How does a small helical protein grip a β-strand surface where polar and greasy side chains lie side by side? This site on a DUF1149 family protein from Lactobacillaceae mixes glutamine and asparagine with valine, isoleucine and proline, bordered by helices and loops. A binder must cover the nonpolar atoms while replacing the hydrogen bonds that the polar ones made with water.

Target sequence: MQTKKDPISVDAFHFDRVSPDAEPQQNIQVSLVKIDADDEYLQEADLKAGNIYQIVTPFQVMPQGSGFAVSGQISRVVQLLDFFGTPDEIEQKEMMKLSRPLIEYIETLTYQVTAVALNEGIQLQFTAHETPEEA

Starting minibinder, 86 residues: MRKEIKRLGKEVLRLHKKYKRGEFTRKDFEEFVRANFEFNRLVQKEYGLDYLEEKYPGFIFTLFGKPEPYIKAIEKLVKEIEEEEQ

All structures and outcomes here were computed by prediction, and none was measured in an assay.

## Design 1: F37N and Y70P

Binder F37, in helix 2, lay against target N27, P58, F59 and Q60, while binder Y70 grazed target T131. The predicted effect of F37N with Y70P was highly unfavorable for binding, so the starting design stayed. No reliable complex emerged. Losing the ring's nonpolar surface or putting proline into helix 4 could each have been responsible.

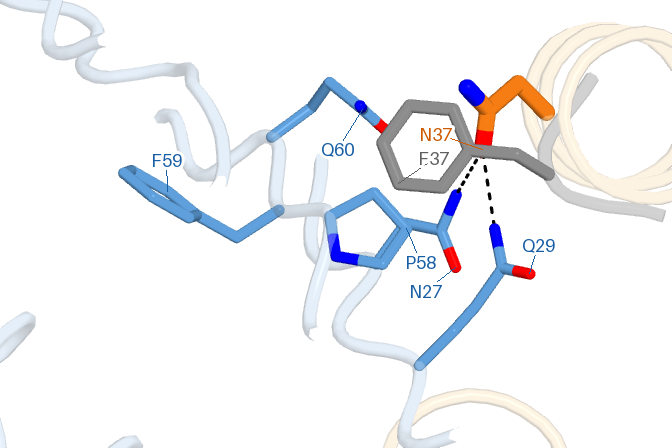
F37N beside target N27, Q29, P58, F59 and Q60, with the old side chain gray, the new one orange and target residues blue. Dashes in these pictures mark polar contacts in a single prediction; the description keeps to bonds found in a majority of the models.

## Design 2: F37M and E53Y

The same phenylalanine became methionine, and binder E53, which had no steady contact, became tyrosine. Carrying both, the binder improved in predicted binding and became the best design so far. In a shifted pose, M37 covered much the same patch, and Y53 reached from helix 3 to target H129. That added contact plausibly helped, although neither mutation was tested alone.

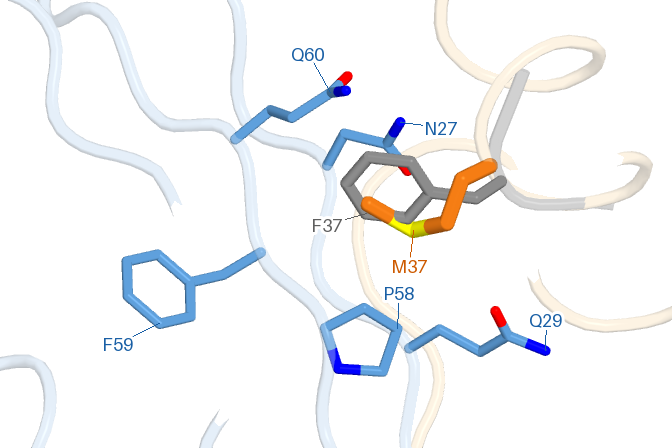
F37M beside target N27, Q29, P58, F59 and Q60.

## Design 3: R41W and P67V

Binder R41 made a backbone hydrogen bond with target Q25, and binder P67 rested on target D88. R41W with P67V made predicted binding far weaker and was discarded. W41 kept the bond and leaned on Q25, but V67 lost the D88 contact and the pose moved. Either tryptophan's bulk or the loss of a rigid proline may have unseated the binder.

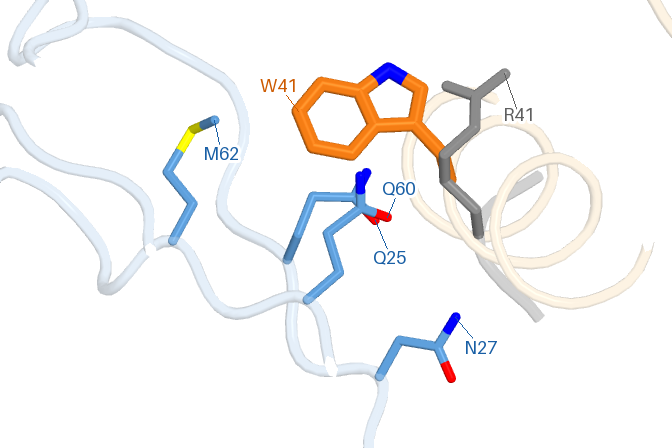
R41W beside target Q25, N27, Q60 and M62.

## Design 4: K10Y and F29Y

Binder K10 had no steady partner, whereas F29 covered target S31, V33 and V56. When K10Y and F29Y were applied, predicted binding went down, and neither was kept. Y10 stayed out of contact, and Y29 met the same residues in a shifted pose. Its hydroxyl may have been poorly suited to the neighboring valines.

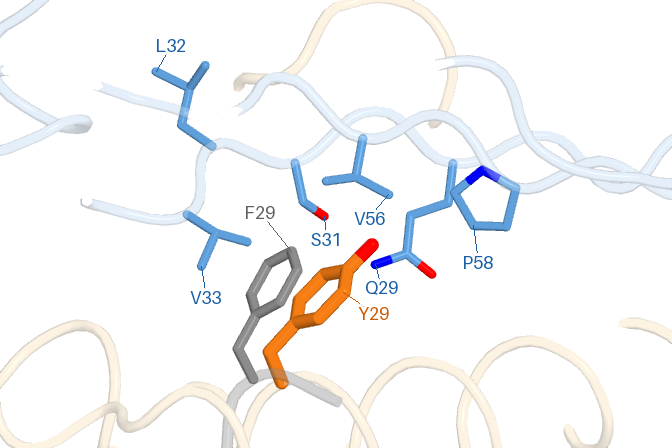
F29Y beside target S31, L32, V33 and V56.

## Design 5: V33F and K66A

The binder's V33 sat against target P58, and its K66 brushed target D88. The computed effect of V33F with K66A on binding was strongly negative, and the pair was dropped. With no dependable pose to inspect, crowding of P58 by the larger ring was only a guess, as was lost attraction to D88.

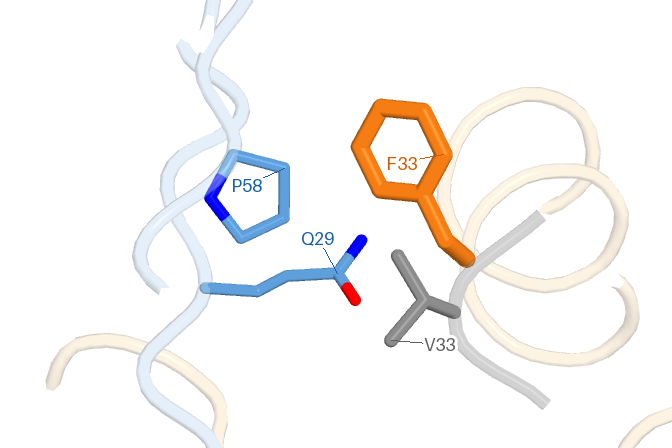
Binder V33F beside target Q29 and P58.

## Design 6: R41L and P69N

Binder R41 bonded with target Q25, and binder P69 lay against target T131. R41L with P69N was predicted to be very unfavorable for binding and was set aside. The binder could not be placed with confidence, so contacts offered no explanation.

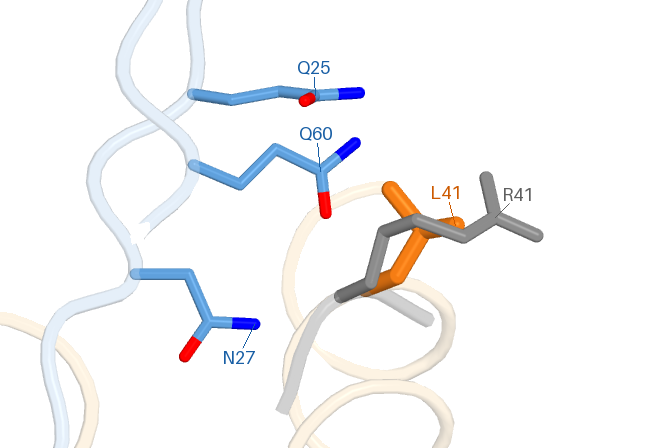
R41L beside target Q25, N27 and Q60.

## Design 7: F32Y and N40H

In helix 2, F32 and N40 only skimmed target S31 and N27, respectively. Carrying F32Y and N40H, the binder was severely impaired in predicted binding, and both were rejected. No trustworthy pose resulted. Both side chains grew, so the helix may have had less room than its light contacts suggested.

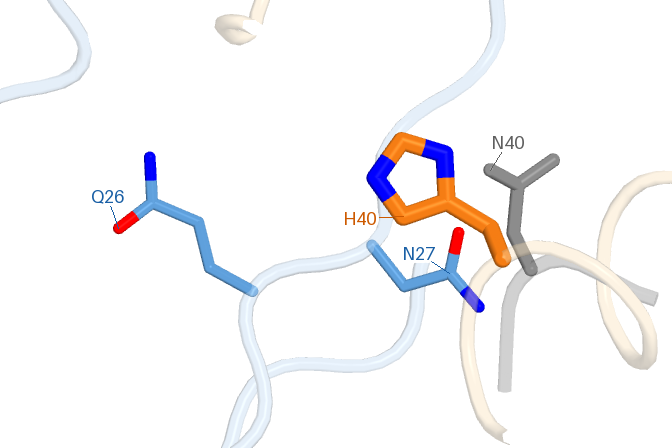
N40H beside target Q26 and N27.

## Design 8: N40T and G65A

Binder N40 grazed target N27, and G65, in the binder's loop, lightly touched target P87, D88 and M95. N40T with G65A made modelled binding weaker and was not retained. Yet T40 settled against N27, A65 met M95, and binder T62 gained a backbone bond with target I28. These contacts did not explain the decline, though the loop may have needed glycine's flexibility.

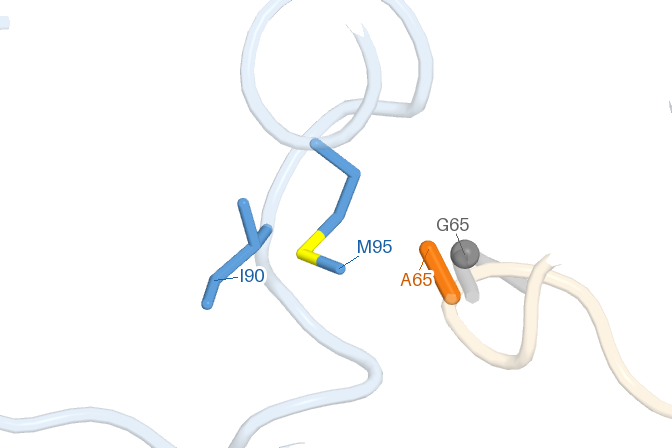
G65A beside target I90 and M95.

## Design 9: Y56F and I60M

In the same loop, Y56 lacked a steady contact and I60 touched target Q26. With Y56F and I60M applied, predicted binding went up, giving a new best design so far. M60 lay against target I28 and A128 and formed a backbone hydrogen bond with target V30. F56 merely brushed target H129, and binder L49 left target P24 and Q25. Flexible methionine probably fitted well between the target's strand and loop, although Y56F may have contributed.

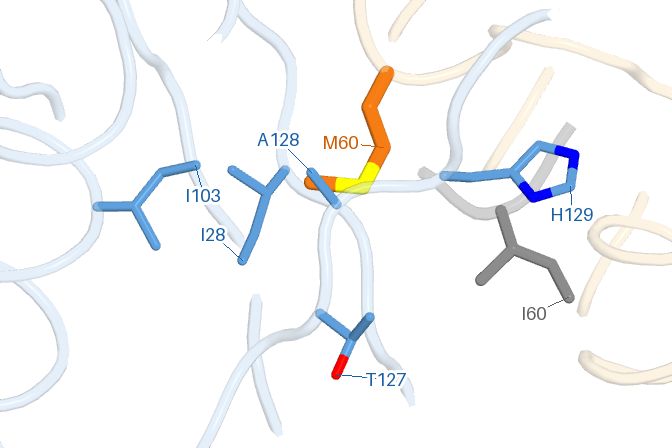
I60M beside target I28, I103, T127, A128 and H129, with the old binder laid onto the new pose.

## Design 10: R41E and K45Y

Binder R41 contacted target Q25, while K45 skimmed target E23 and Q25. The effect of R41E with K45Y on predicted binding was roughly neutral, so the best design so far stood. E41 added a hydrogen bond to target Q60, and Y45 rested on E23 and Q25. Losses elsewhere, including binder M37's contact with Q60, may have offset these gains.

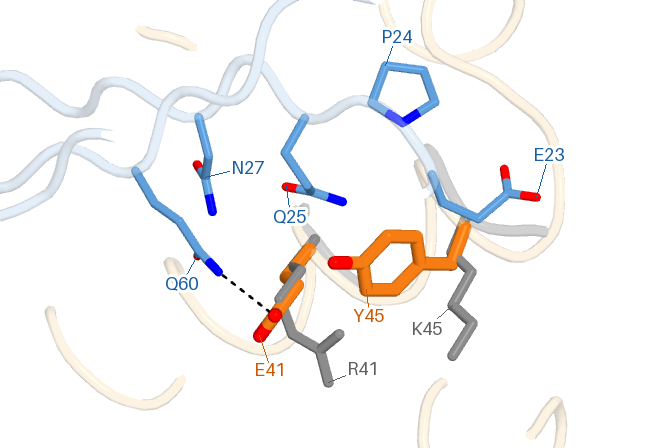
R41E and K45Y beside target E23, P24, Q25, N27 and Q60.

## Design 11: F56Q and T62D

Binder F56 grazed target H129, while T62 paired its backbone with target V30 and hydrogen-bonded to target S31. The modelled effect of F56Q with T62D was highly unfavorable, and both were discarded. D62 kept both bonds, but Q56 had no steady contact and binder G65 lost its backbone bond with target P87. Partly burying a carboxylate may have been costly, as may removing the ring.

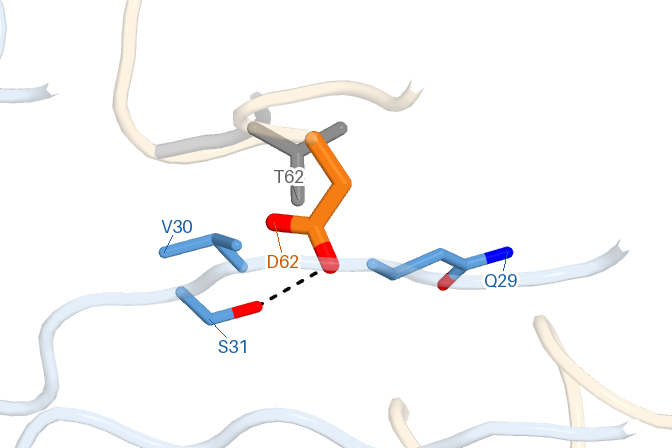
T62D beside target Q29, V30 and S31.

## Design 12: R26K and G58N

Binder R26 lay on target V33 and hydrogen-bonded to target Q54, and binder G58 skirted target H129 through T131. Carrying R26K and G58N, the binder was greatly impaired in predicted binding, and neither was kept. K26 lost both contacts, while N58 just reached target Q92. Lysine preserves charge but lacks arginine's reach and flat hydrogen-bonding head, which may explain part of the loss.

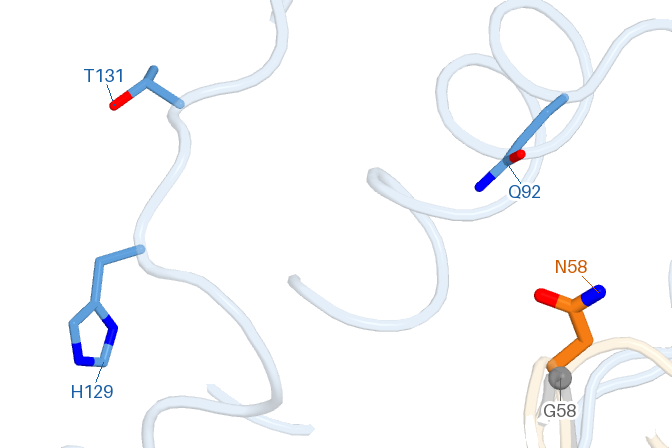
G58N beside target Q92, H129 and T131.

## Design 13: M37L and Y53W

Binder M37 covered the patch around target P58, and Y53 touched target H129 and hydrogen-bonded to target Q26. M37L with Y53W made computed binding much weaker and was dropped. No reliable arrangement was found. Branched leucine may have fitted poorly, or tryptophan may have been too bulky.

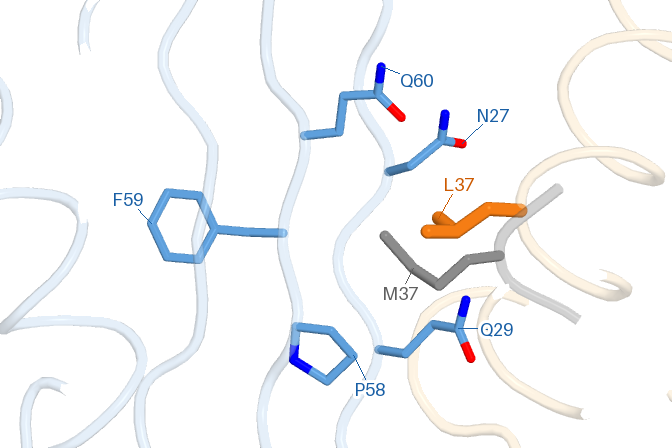
M37L beside target N27, Q29, P58, F59 and Q60.

## Design 14: K20R and N40R

Binder K20 formed a salt bridge with target D88, and N40 brushed target N27 and Q29. When K20R and N40R were applied, predicted binding fell sharply, and both were rejected. The pose was uncertain. Since K20R preserved the charge, crowding at position 40 seemed the likelier cause.

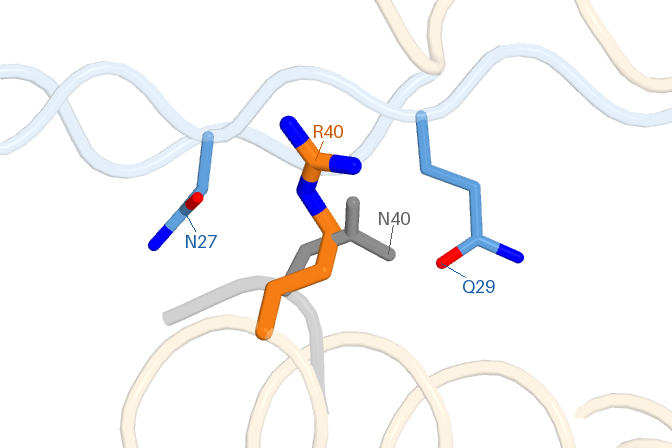
N40R beside target N27 and Q29.

## Design 15: K3E and M37F

Binder K3 had no steady contact, while M37 touched target N27, Q29 and P58 through Q60. The predicted effect of K3E with M37F was positive, making this the best design so far. The restored F37 met the same residues, and E3 met none. Binder N40 and Q44 gained packing against target Q29 and Q25, respectively, though binder R26 and Y53 each lost a contact. The ring may have filled the patch better, but a contribution from K3E could not be excluded.

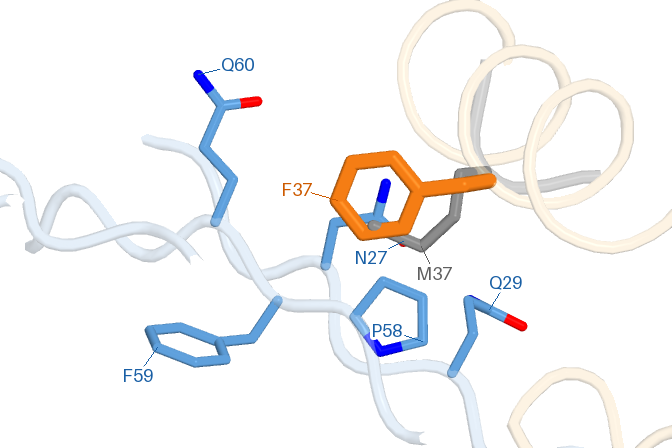
M37F beside target N27, Q29, P58, F59 and Q60.

## Design 16: Y19F and L63F

Binder Y19 lightly touched target P87 and D88, and L63 skimmed target S31, L32 and P87. Y19F with L63F was computed to be very unfavorable for binding and was discarded. F19 rested on P87 and F63 grazed it, but binder F64 lost that contact, and N40 and Q44 lost their recent packing. The altered side chains may have displaced better-placed neighbors.

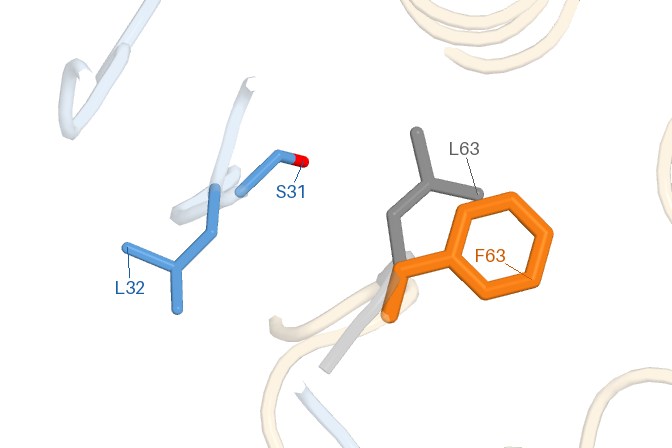
L63F beside target S31 and L32.

## Design 17: F37L and F61Y

Binder F37 covered the target's P58 patch, and F61 nestled among target V30, M95, M96 and A128. Carrying F37L and F61Y, the binder was badly impaired in predicted binding, so neither was retained. L37 no longer reached target P58 or F59, and Y61 lost M96 and A128. Leucine was probably too small, and a hydroxyl probably unwelcome in that nonpolar pocket.

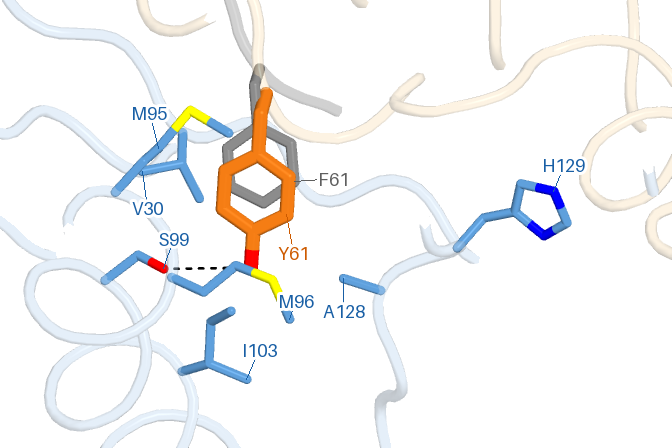
F61Y beside target V30, M95, M96, S99 and A128.

## Design 18: Q44L and G58A

Binder Q44 hydrogen-bonded to target Q25 and the backbone of Q26, while binder G58 made a backbone bond with target H129. The effect of Q44L with G58A on predicted binding was strongly negative, and both were dropped. L44 touched only target P24, A58 had no steady partner, and the shifted pose broke binder K20's salt bridge. Either the missing amide or a stiffer loop could have started this.

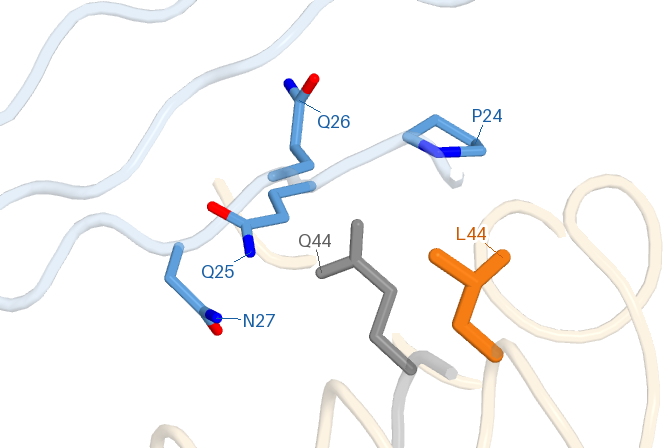
Q44L beside target P24, Q25, Q26 and N27.

## What this target wants

The overall best was design 15, which differed from the start by K3E, E53Y, Y56F and I60M. It was predicted to bind far better, with a confidently modelled interface.

Final sequence: MREEIKRLGKEVLRLHKKYKRGEFTRKDFEEFVRANFEFNRLVQKEYGLDYLYEKFPGFMFTLFGKPEPYIKAIEKLVKEIEEEEQ

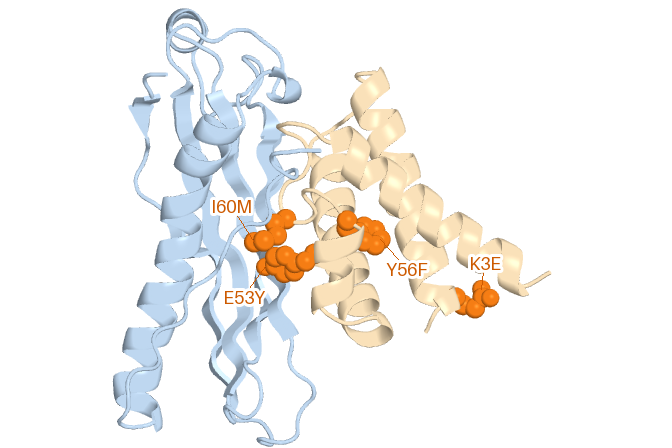
The final complex, with the target pale blue, the binder pale orange and side chains that differ from the start as orange spheres.

Along binder helix 2, the predictions favored phenylalanine at 29 and 37, with a compact valine at 33, over the target's strands. Methionine also served at 37. Polar binder residues flanked these contacts: R26, N36 and Q44 hydrogen-bonded to target glutamines, K20 paired with target D88, and Y53 lay against target H129.

In the binder's loop, they favored hydrophobic M60, F61 and F64 against target I28, V30, L32 and M95, backbone bonds from positions 60 and 62 to target V30, an uncharged threonine at 62, and glycine at 58 and 65.

Because mutations came in pairs, the warnings remain tentative. The predictions disfavored designs with leucine or asparagine at binder position 37, added hydroxyls at 29 or 61, extra bulk at 33, 40, 53 or 63, a carboxylate at 62, or lost hydrogen bonds at 26 or 44.